# Tuning a nanobody against a DUF1795 domain-containing protein

The starting design is a nanobody (VHH) that sits across the strands and a neighboring helix of its target, a DUF1795 domain-containing protein from Pseudomonadota.

Target sequence: MRQRYFLIEPQYSDPDTFCHFTVGSDRVRASIHIYAKIPMLLGAVSALEAESLSEESPPVDERCRAKDDEIFDFQLTVMPHEEGKRVLRFSIFQDWLDDGAPFRADIRFHLNPDDAAQFAKELKAWCSKPLYAFVWKGD

Starting nanobody: QVQLQESGGGLVQAGGSLRLSCKASGIILSIHITTWYRQAPGKERELVALIFSDGDTITVDSVKGRFTISRDNVQNTVYLEMNNLKPEDTAVYYCNAYDRDTFVHYWGQGTQVTVSS

Co-folded model of the target and the binder:
């Protein structure tokens, strides 16, 4: 893969707002529009700032229900280290829509320590003032 | 002092083409992430395309295949080439430069694009 990227596009400047999450590369992309509580992403920041090598974070978990039978789900989990790298897990699930096209994606980025630290710093800064898109690239 | 200046907007017929420019002074765009946003009347500002410092690009699905972002490092300018324009592309287009080390965003004042049917 040439590049790995993560985007968050908030609809409004409020800390709770619909967001368009995109995870992927120029070859593979998963995205979801979901109501998100932006400050909850600081859970991933805290997990990356912690130096635990063996435990995964609780997922940073955004869900909404468009109707009683439709579920939209985005999760970001900081996984245990693998061979000295931090592992970010992105889980996207979109259940049944009117057009009948449900999908699930599970995407993992293995980051060296410097890249993981930079991701945490950028995400932390963005969460304090989420006026514009969060844009991050790993490669 | 940092300035971003958009230009190249105007009135164009549907199916036509325009090239927007974002010229920077006071910063070097090749070490920033540069993003084009647009805002239609009564709508929220939305991301259109971006270019990373290494030259990789992302374009949103609604304009993919029609819009291309590029950068000229000598002129310190980022471009948005817009082809096969549609009335729904009518908006003010804004340039943003983001410094990943300081987390600072710089904005231009925008350029109007109007696509008539």
């Amino acid at each position: 893969m040439r590049q790995r990227y993560f985007l968050i596009e908030p609809q409004y400047s409020d800390p709770d707002t619909f967001c368009h999450f995109t995870v992927g590369s120029d070859r593979v992309r998963a995205s979801i529009h979901i109501y998100a509580k932006i400050p909850m992403l600081l859970g991933a920041v805290s997990a990356l700032e912690a130096e635990s090598l063996s435990e995964e974070s609780p997922p940073v978990d955004e869900r909404c229900r468009a109707k009683d039978d439709e579920i939209f789900d985005f999760q970001l989990t900081v996984m245990p280290h693998e061979e000295g790298k931090r592992v970010l897990r992105f889980s996207i699930f979109q259940d049944w829509l009117d057009d009948g096209a449900p999908f699930r994606a599970d995407i993992r980025f293995h980051l060296n320590p410097d890249d993981a630290a930079q991701f945490a710093k950028e995400l932390k800064a963005w969460c304090s003032k989420p006026l514009y898109a969060f844009v991050w690239k790993g490669d | 002092q940092v300035q971003l200046q958009e230009s190249g907007g105007g009135l164009v017929q549907a199916g036509g083409s325009l090239r927007l420019s974002c010229k920077a002074s006071g910063i070097i765009l090749s070490i920033h992430i540069t993003t084009w946003y647009r805002q239609a009347p009564g709508k929220e500002r939305e991301l259109v395309a971006l270019i990373f410092s290494d030259g990789d690009t992302i374009t949103v699905d609604s304009v993919k295949g029609r819009f291309t972002i590029s950068r000229d490092n000598v002129q310190n300018t980022v471009y948005l080439e817009m082809n096969n324009l549609k009335p729904e592309d009518t908006a003010v287009y804004y340039c943003n430069a983001y410094d990943r080390d300081t987390f600072v965003h710089y904005w231009g004042q925008g350029t109007q694009v109007t696509v008539s049917s």

All structures and outcomes here are computed predictions, and none has been confirmed by experiment. Numbering runs sequentially along each chain and follows no antibody scheme.

The binder's CDR2 covers target strand residues Tyr5, Leu7, Val135 and Lys137, while CDR3 meets the helix at Gln118, Lys121, Glu122 and Ala125. Binder framework residues Tyr37 and Trp107 reach the target loop holding Tyr132 and Ala133. Each step alters the reference, meaning the best design so far, and is compared with it.

## Step 1: F52Y and Y98F

Binder Phe52 rests on target Val135 and Lys137, and binder Tyr98 grazes target Glu122. What happens if the first ring gains a hydroxyl and the second loses one?

Result: Predicted binding is much weaker, and the variant has no reliable placement. Burying a hydroxyl near Val135 may be costly, but either change could be responsible.

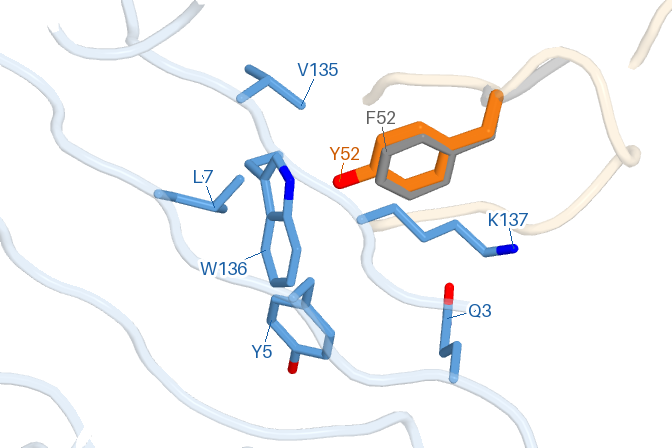
F52Y overlaid on the reference pose, with the old side chain gray, the new one orange, and target residues including Val135 and Lys137 blue. Only one of the repeated predictions is pictured each time, with dashes for its possible hydrogen bonds; only those that persist from model to model count as bonds in the text.

## Step 2: F52G and Y98R

Can the same binder positions take glycine beside target Val135 and Lys137, and a positive charge near target Glu122?

Result: The predicted loss is large, and the binding arrangement becomes uncertain. Any attraction between arginine and glutamate may be too little to replace the packing of the Phe52 ring.

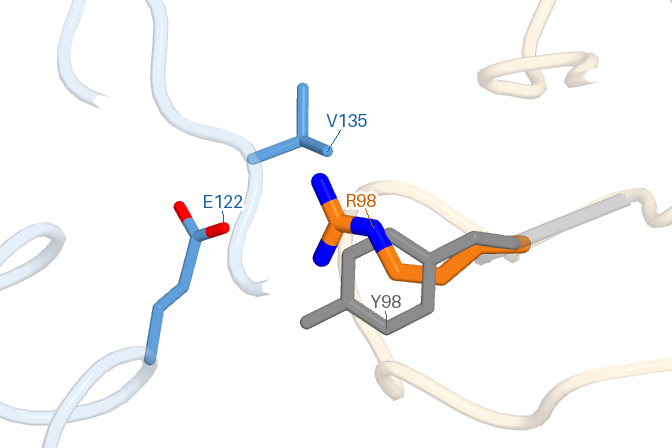
Y98R overlaid on the reference pose, with target Glu122 and Val135.

## Step 3: R100Q

Binder Arg100 forms a salt bridge with target Glu122 and hydrogen-bonds through its backbone to target Gln118. How much does its charge matter?

Result: The variant scores about level with the reference and is not kept. Glutamine retains the backbone bond and hydrogen-bonds to Glu122, which may substitute for the salt bridge. Binder Ile33 loses contact with target Val135.

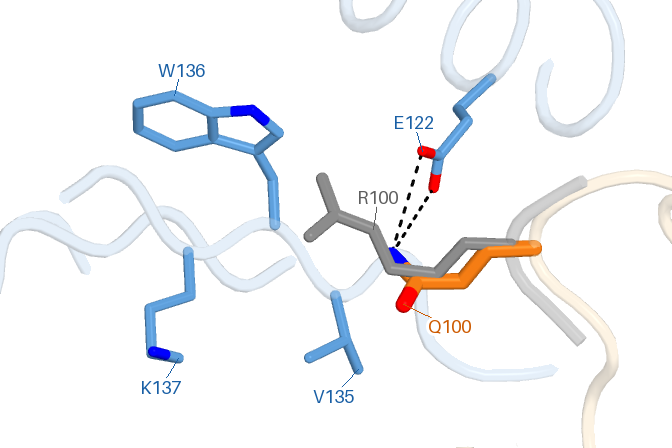
R100Q with target Glu122, Val135, Trp136 and Lys137.

## Step 4: I33A and L50F

Binder Ile33 and Leu50 both lie against target Val135. What if one shrinks while the other grows?

Result: The pair is predicted to destabilize the complex severely, leaving no dependable pose. A rigid ring at position 50 may fit poorly around the valine, and alanine may leave a gap.

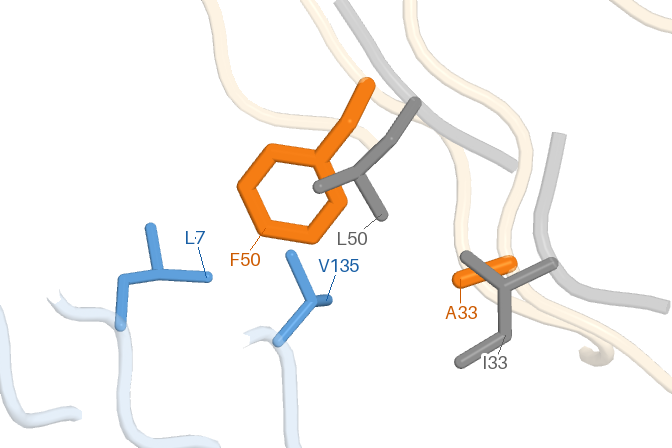
L50F and I33A with target Leu7 and Val135.

## Step 5: I58Y and F103I

Binder Ile58 touches target Tyr5 and Leu7, while binder Phe103 lies on target Lys121, Glu122 and Ala125. What comes of adding a ring over the strands and removing one at the helix?

Result: Predicted binding is stronger, and both changes enter the reference. Tyr58 keeps the Leu7 contact and hydrogen-bonds to target Glu9, while Ile103 stays on Lys121 and Glu122. Binder Tyr98 now hydrogen-bonds to Glu122, as does the backbone of binder Asp101 to Lys121. The smaller isoleucine may let CDR3 settle, though the credit cannot be divided between the changes.

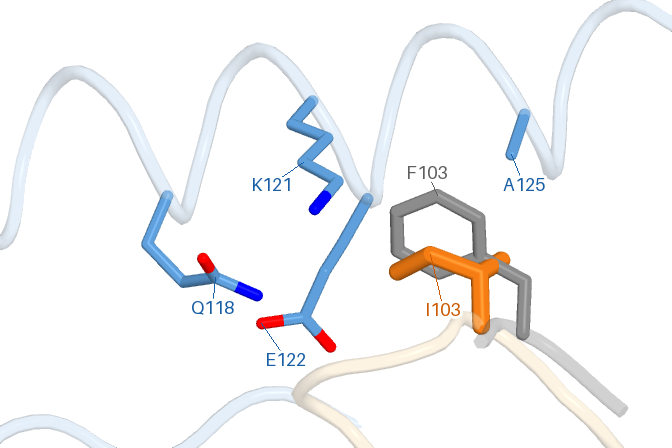
F103I with target Gln118, Lys121, Glu122 and Ala125.

## Step 6: L50R and I103K

Binder Leu50 contacts target Val135, and binder Ile103 contacts target Lys121 and Glu122. How do positive charges fare at these two sites?

Result: This design scores far below the reference and cannot be placed with confidence. Arginine probably suits the nonpolar valine poorly, and lysine may be repelled by Lys121 despite the nearby glutamate.

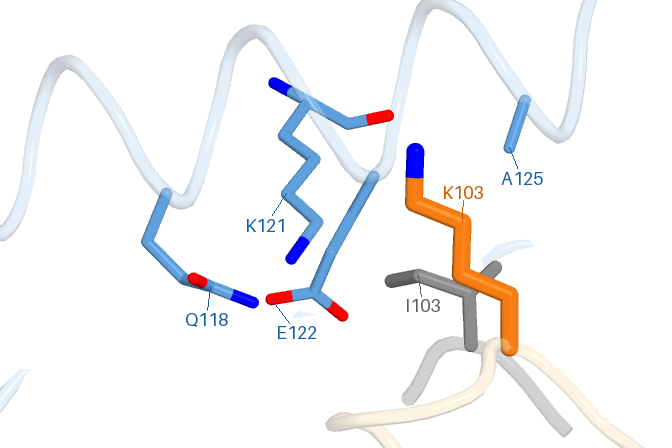
I103K overlaid on the reference pose, with target Lys121 and Glu122.

## Step 7: I103Y

Binder Ile103 leans on target Lys121 and Glu122. What does tyrosine, larger and able to hydrogen-bond, do in its place?

Result: A large predicted loss follows. Tyr103 touches the same two residues, but binder Tyr98 loses its hold on Glu122, and binder Arg100 no longer packs there. The bulky ring seems to disturb its CDR3 neighbors.

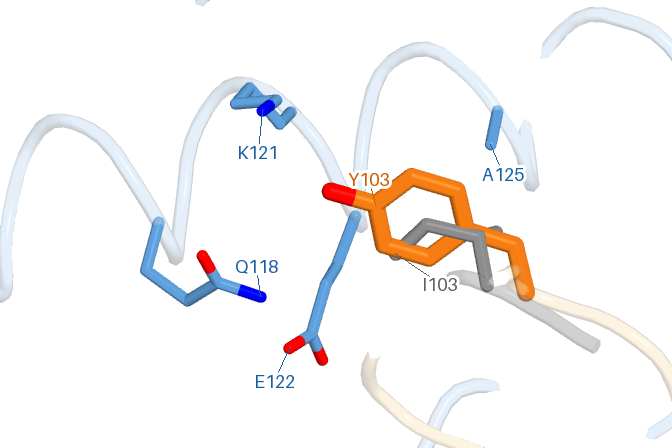
I103Y with target Gln118, Lys121, Glu122 and Ala125.

## Step 8: F52E and R100L

Binder Phe52 covers target Val135 and Lys137. Binder Arg100 engages target Gln118 and Glu122 and, in this reference, the Lys137 backbone. Can an acid replace the ring while leucine replaces the arginine?

Result: The changes are expected to hurt badly, and no convincing pose emerges. Glutamate may put a charge against the valine, while leucine cannot make the polar bond to Glu122 that both arginine and glutamine offer.

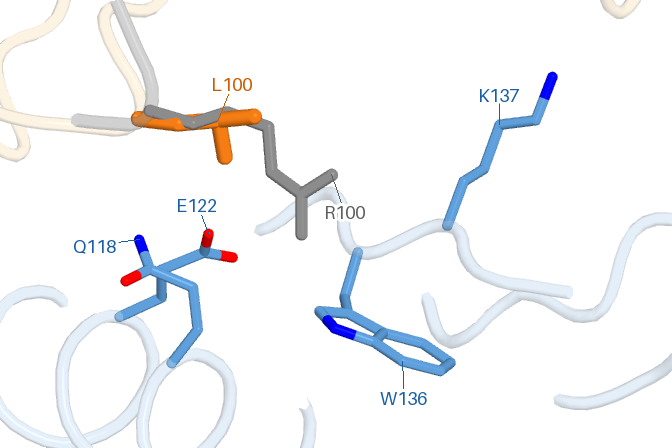
R100L with target Gln118, Glu122, Trp136 and Lys137.

## Step 9: D54E and Y58R

Binder Asp54 pairs with target Lys137, and binder Tyr58 meets target Leu7 and Glu9. What do a longer acid and an arginine near Glu9 bring?

Result: Predicted binding is far weaker. Glu54 preserves the salt bridge, but Arg58 makes no lasting target contact. The lost tyrosine contacts are thus the likelier cause.

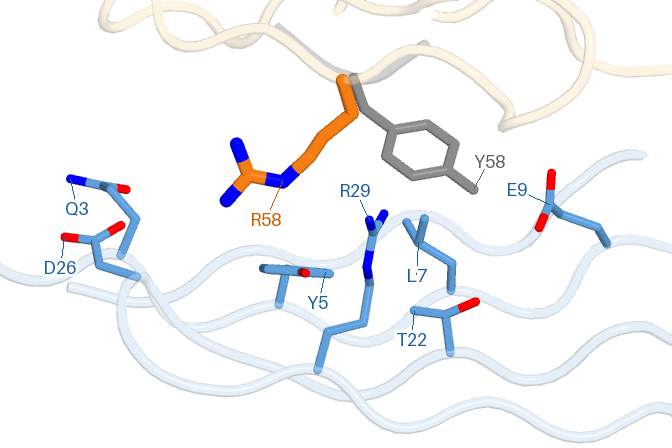
Y58R with target residues including Tyr5, Leu7, Glu9 and Arg29.

## Step 10: D54L

Leucine resembles aspartate in shape but has no charge. Can it stand in for binder Asp54, a salt-bridge partner of target Lys137?

Result: The variant scores below the reference. Leu54 only brushes target Lys137 and Asp139, suggesting that the charge pair is what makes this position useful.

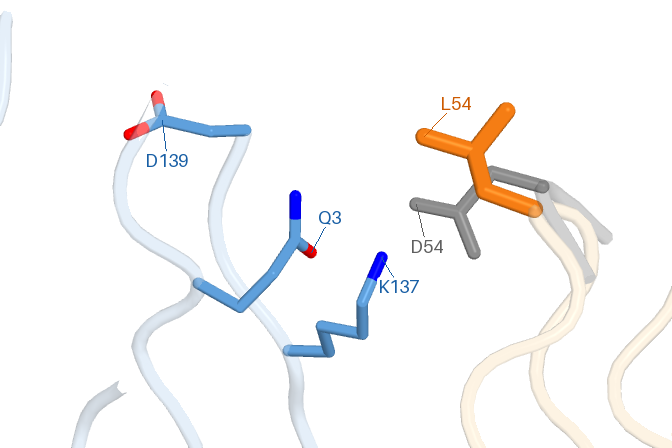
D54L with target Gln3, Lys137 and Asp139.

## Step 11: L50F and F52E

Binder Leu50 and Phe52 share target Val135, and Phe52 also reaches target Lys137. What if the ring moves to position 50 and an acid faces the lysine?

Result: The complex is predicted to be greatly destabilized, with its geometry unresolved. Both changes have appeared in other losing pairs, so this patch appears sensitive to shape and charge, although neither is tested alone.

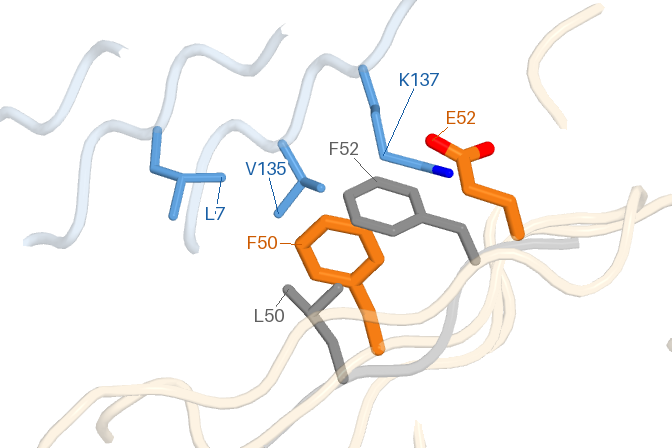
L50F and F52E with target Leu7, Val135 and Lys137.

## Step 12: D56N and R100Y

Binder Asp56 and Arg100 form salt bridges with target Lys137 and Glu122, respectively. How do neutral, polar replacements compare?

Result: The predicted loss is large, and no trustworthy placement is found. Since neutral glutamine is tolerated at position 100 in the starting design, tyrosine's bulk is a plausible cause, but D56N may contribute.

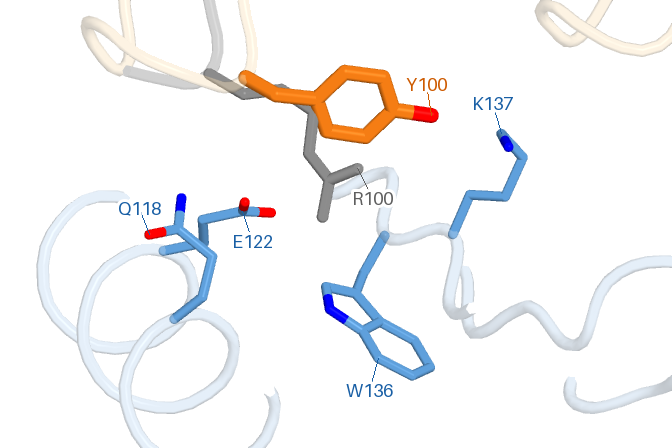
R100Y with target Gln118, Glu122, Trp136 and Lys137.

## Step 13: F52W and I103T

Binder Phe52 sits on target Val135 and Lys137, and binder Ile103 on target Lys121 and Glu122. What follows from a larger ring at one and a smaller, polar branch at the other?

Result: Predicted binding is essentially unchanged, and the reference stays. Trp52 contacts target Tyr5 and Lys137, while Thr103 contacts target Glu122 and Ala125. Both may be tolerated, or their effects may cancel.

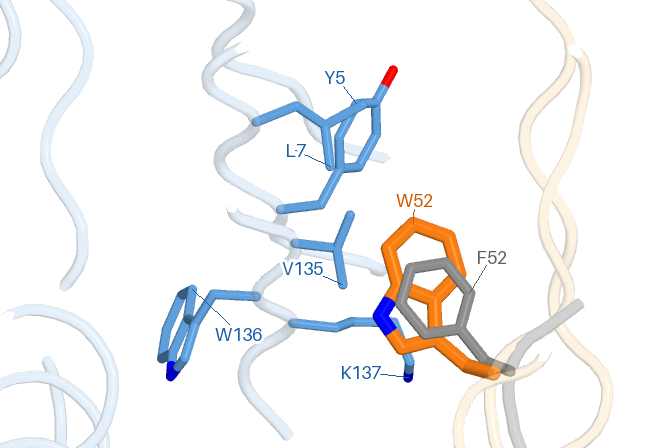
F52W with target residues including Tyr5, Val135 and Lys137.

## Step 14: D56F

Binder Asp56 makes a salt bridge with target Lys137. What is the effect of trading it for a nonpolar ring?

Result: The change is predicted to stabilize the complex and joins the reference. Phe56 spreads over target Gln3, Tyr5 and Lys137, while binder Phe52 shifts from target Val135 to Trp136. With binder Asp54 still pairing with the lysine, packing may be worth more than a second acid.

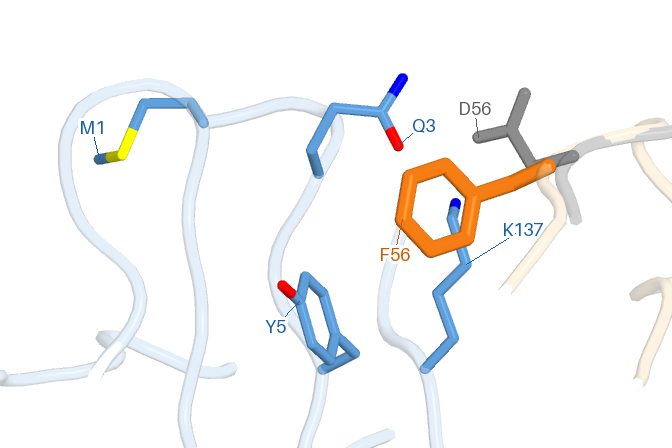
D56F with target Met1, Gln3, Tyr5 and Lys137.

## Step 15: I33G and D101A

Binder Ile33 touches target Val135, and binder Asp101 bonds through its backbone to target Lys121. What happens when both side chains are trimmed?

Result: Predicted binding is weaker. Gly33 has no stable contact and Ala101 only skims Lys121. New packing by binder Leu47, Leu50 and Phe52 on the target strands apparently fails to compensate.

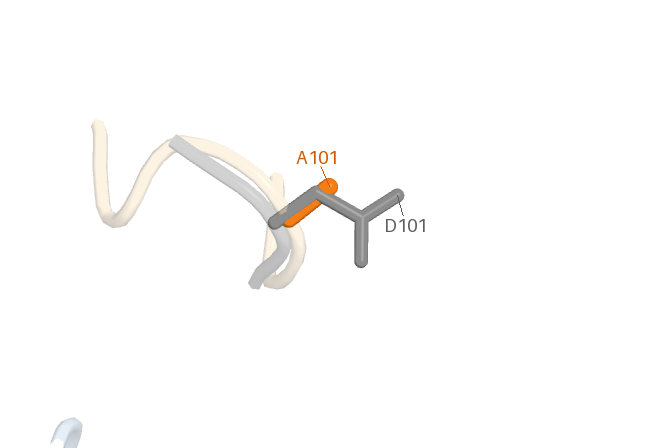
D101A, with no target residue near enough to be drawn.

## Step 16: F56E

Binder Phe56 lies across target Gln3, Tyr5 and Lys137. How does glutamate, with a longer reach than the original aspartate, compare?

Result: The swap is expected to hurt. Glu56 hydrogen-bonds to Gln3 and touches Lys137 but loses Tyr5, and binder Phe52 returns from target Trp136 to Val135. Both acids score below phenylalanine here, which points to the value of ring packing.

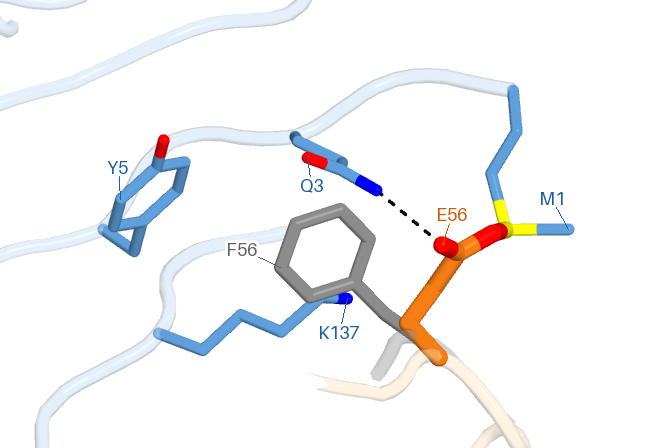
F56E with target Met1, Gln3, Tyr5 and Lys137.

## Step 17: I33R and S53P

Binder Ile33 rests against target Val135, while binder Ser53 has no consistent target contact. What do a long, charged side chain and a proline do here?

Result: There is a predicted gain, and both changes are kept. Arg33 still packs against Val135 and adds a hydrogen bond to its backbone. Pro53 stays off the target but may stiffen CDR2, so either change could help. Binder Leu47 gains target Glu9, and binder Phe52 moves from target Trp136 to Val135. Binder Arg100 gives up its packing on target Glu122 and its bond to the Lys137 backbone.

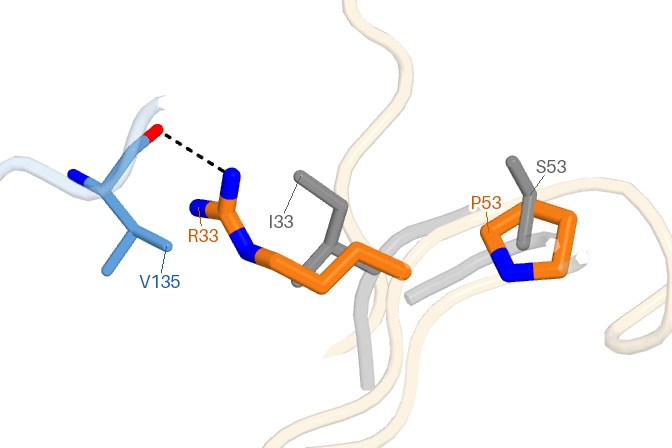
I33R and S53P with target Val135.

## Step 18: Y98I

Binder Tyr98 both presses against and hydrogen-bonds to target Glu122. Can isoleucine take over?

Result: The variant scores far below the reference. Ile98 makes no sustained target contact, although binder Ile103 picks up target Ala125. Isoleucine probably lacks the reach, as well as the hydroxyl, to engage the glutamate.

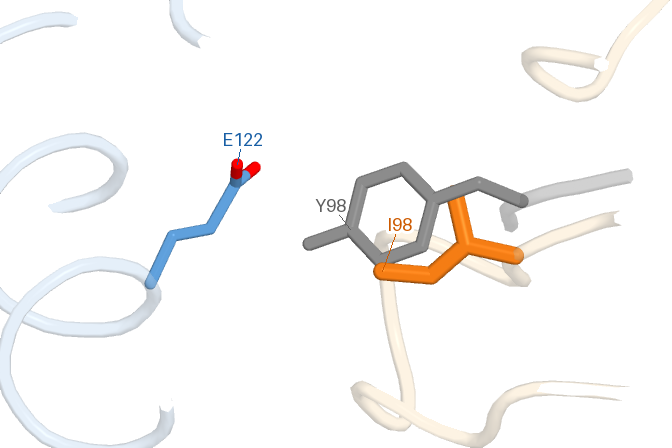
Y98I with target Glu122.

## What this target wants from a binder

The best design is the reference from step 17, carrying I33R, S53P, D56F, I58Y and F103I. It scores far above the start, and its interface is predicted with confidence.

Final nanobody: QVQLQESGGGLVQAGGSLRLSCKASGIILSIHRTTWYRQAPGKERELVALIFPDGFTYTVDSVKGRFTISRDNVQNTVYLEMNNLKPEDTAVYYCNAYDRDTIVHYWGQGTQVTVSS

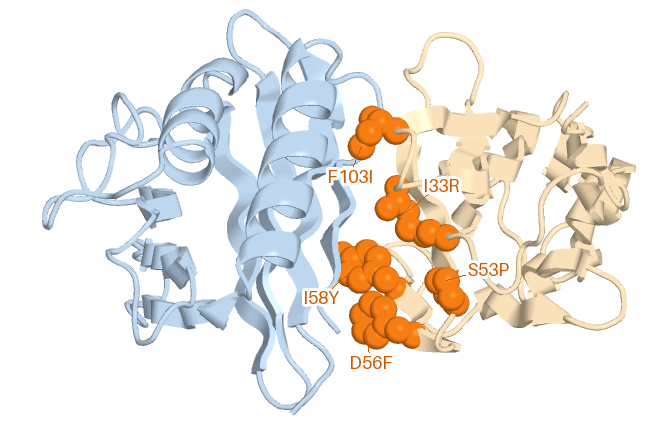
The whole final complex, with the target pale blue, the binder pale orange and side chains that differ from the start as orange spheres.

On the strands, the predictions favor nonpolar cover for target Val135 and Lys137, with leucine at binder position 50 and phenylalanine, or perhaps tryptophan, at 52. They favor an acid at binder position 54 to pair with Lys137, and a ring at 56 to reach target Tyr5. Binder Tyr58 and Arg33 each combine packing with a hydrogen bond, to target Glu9 and the Val135 backbone respectively, though each arrives with a second change.

At the helix, they favor polar partners for target Glu122: tyrosine at binder position 98 and arginine or glutamine at 100, beside a compact residue such as isoleucine at 103.

Single changes argue against binder Leu54, Glu56, Ile98 and Tyr103. Paired changes argue, less directly, against charge at binder positions 50, 52 or 58, a ring at 50, glycine at 33, glycine or tyrosine at 52, and leucine or tyrosine at 100.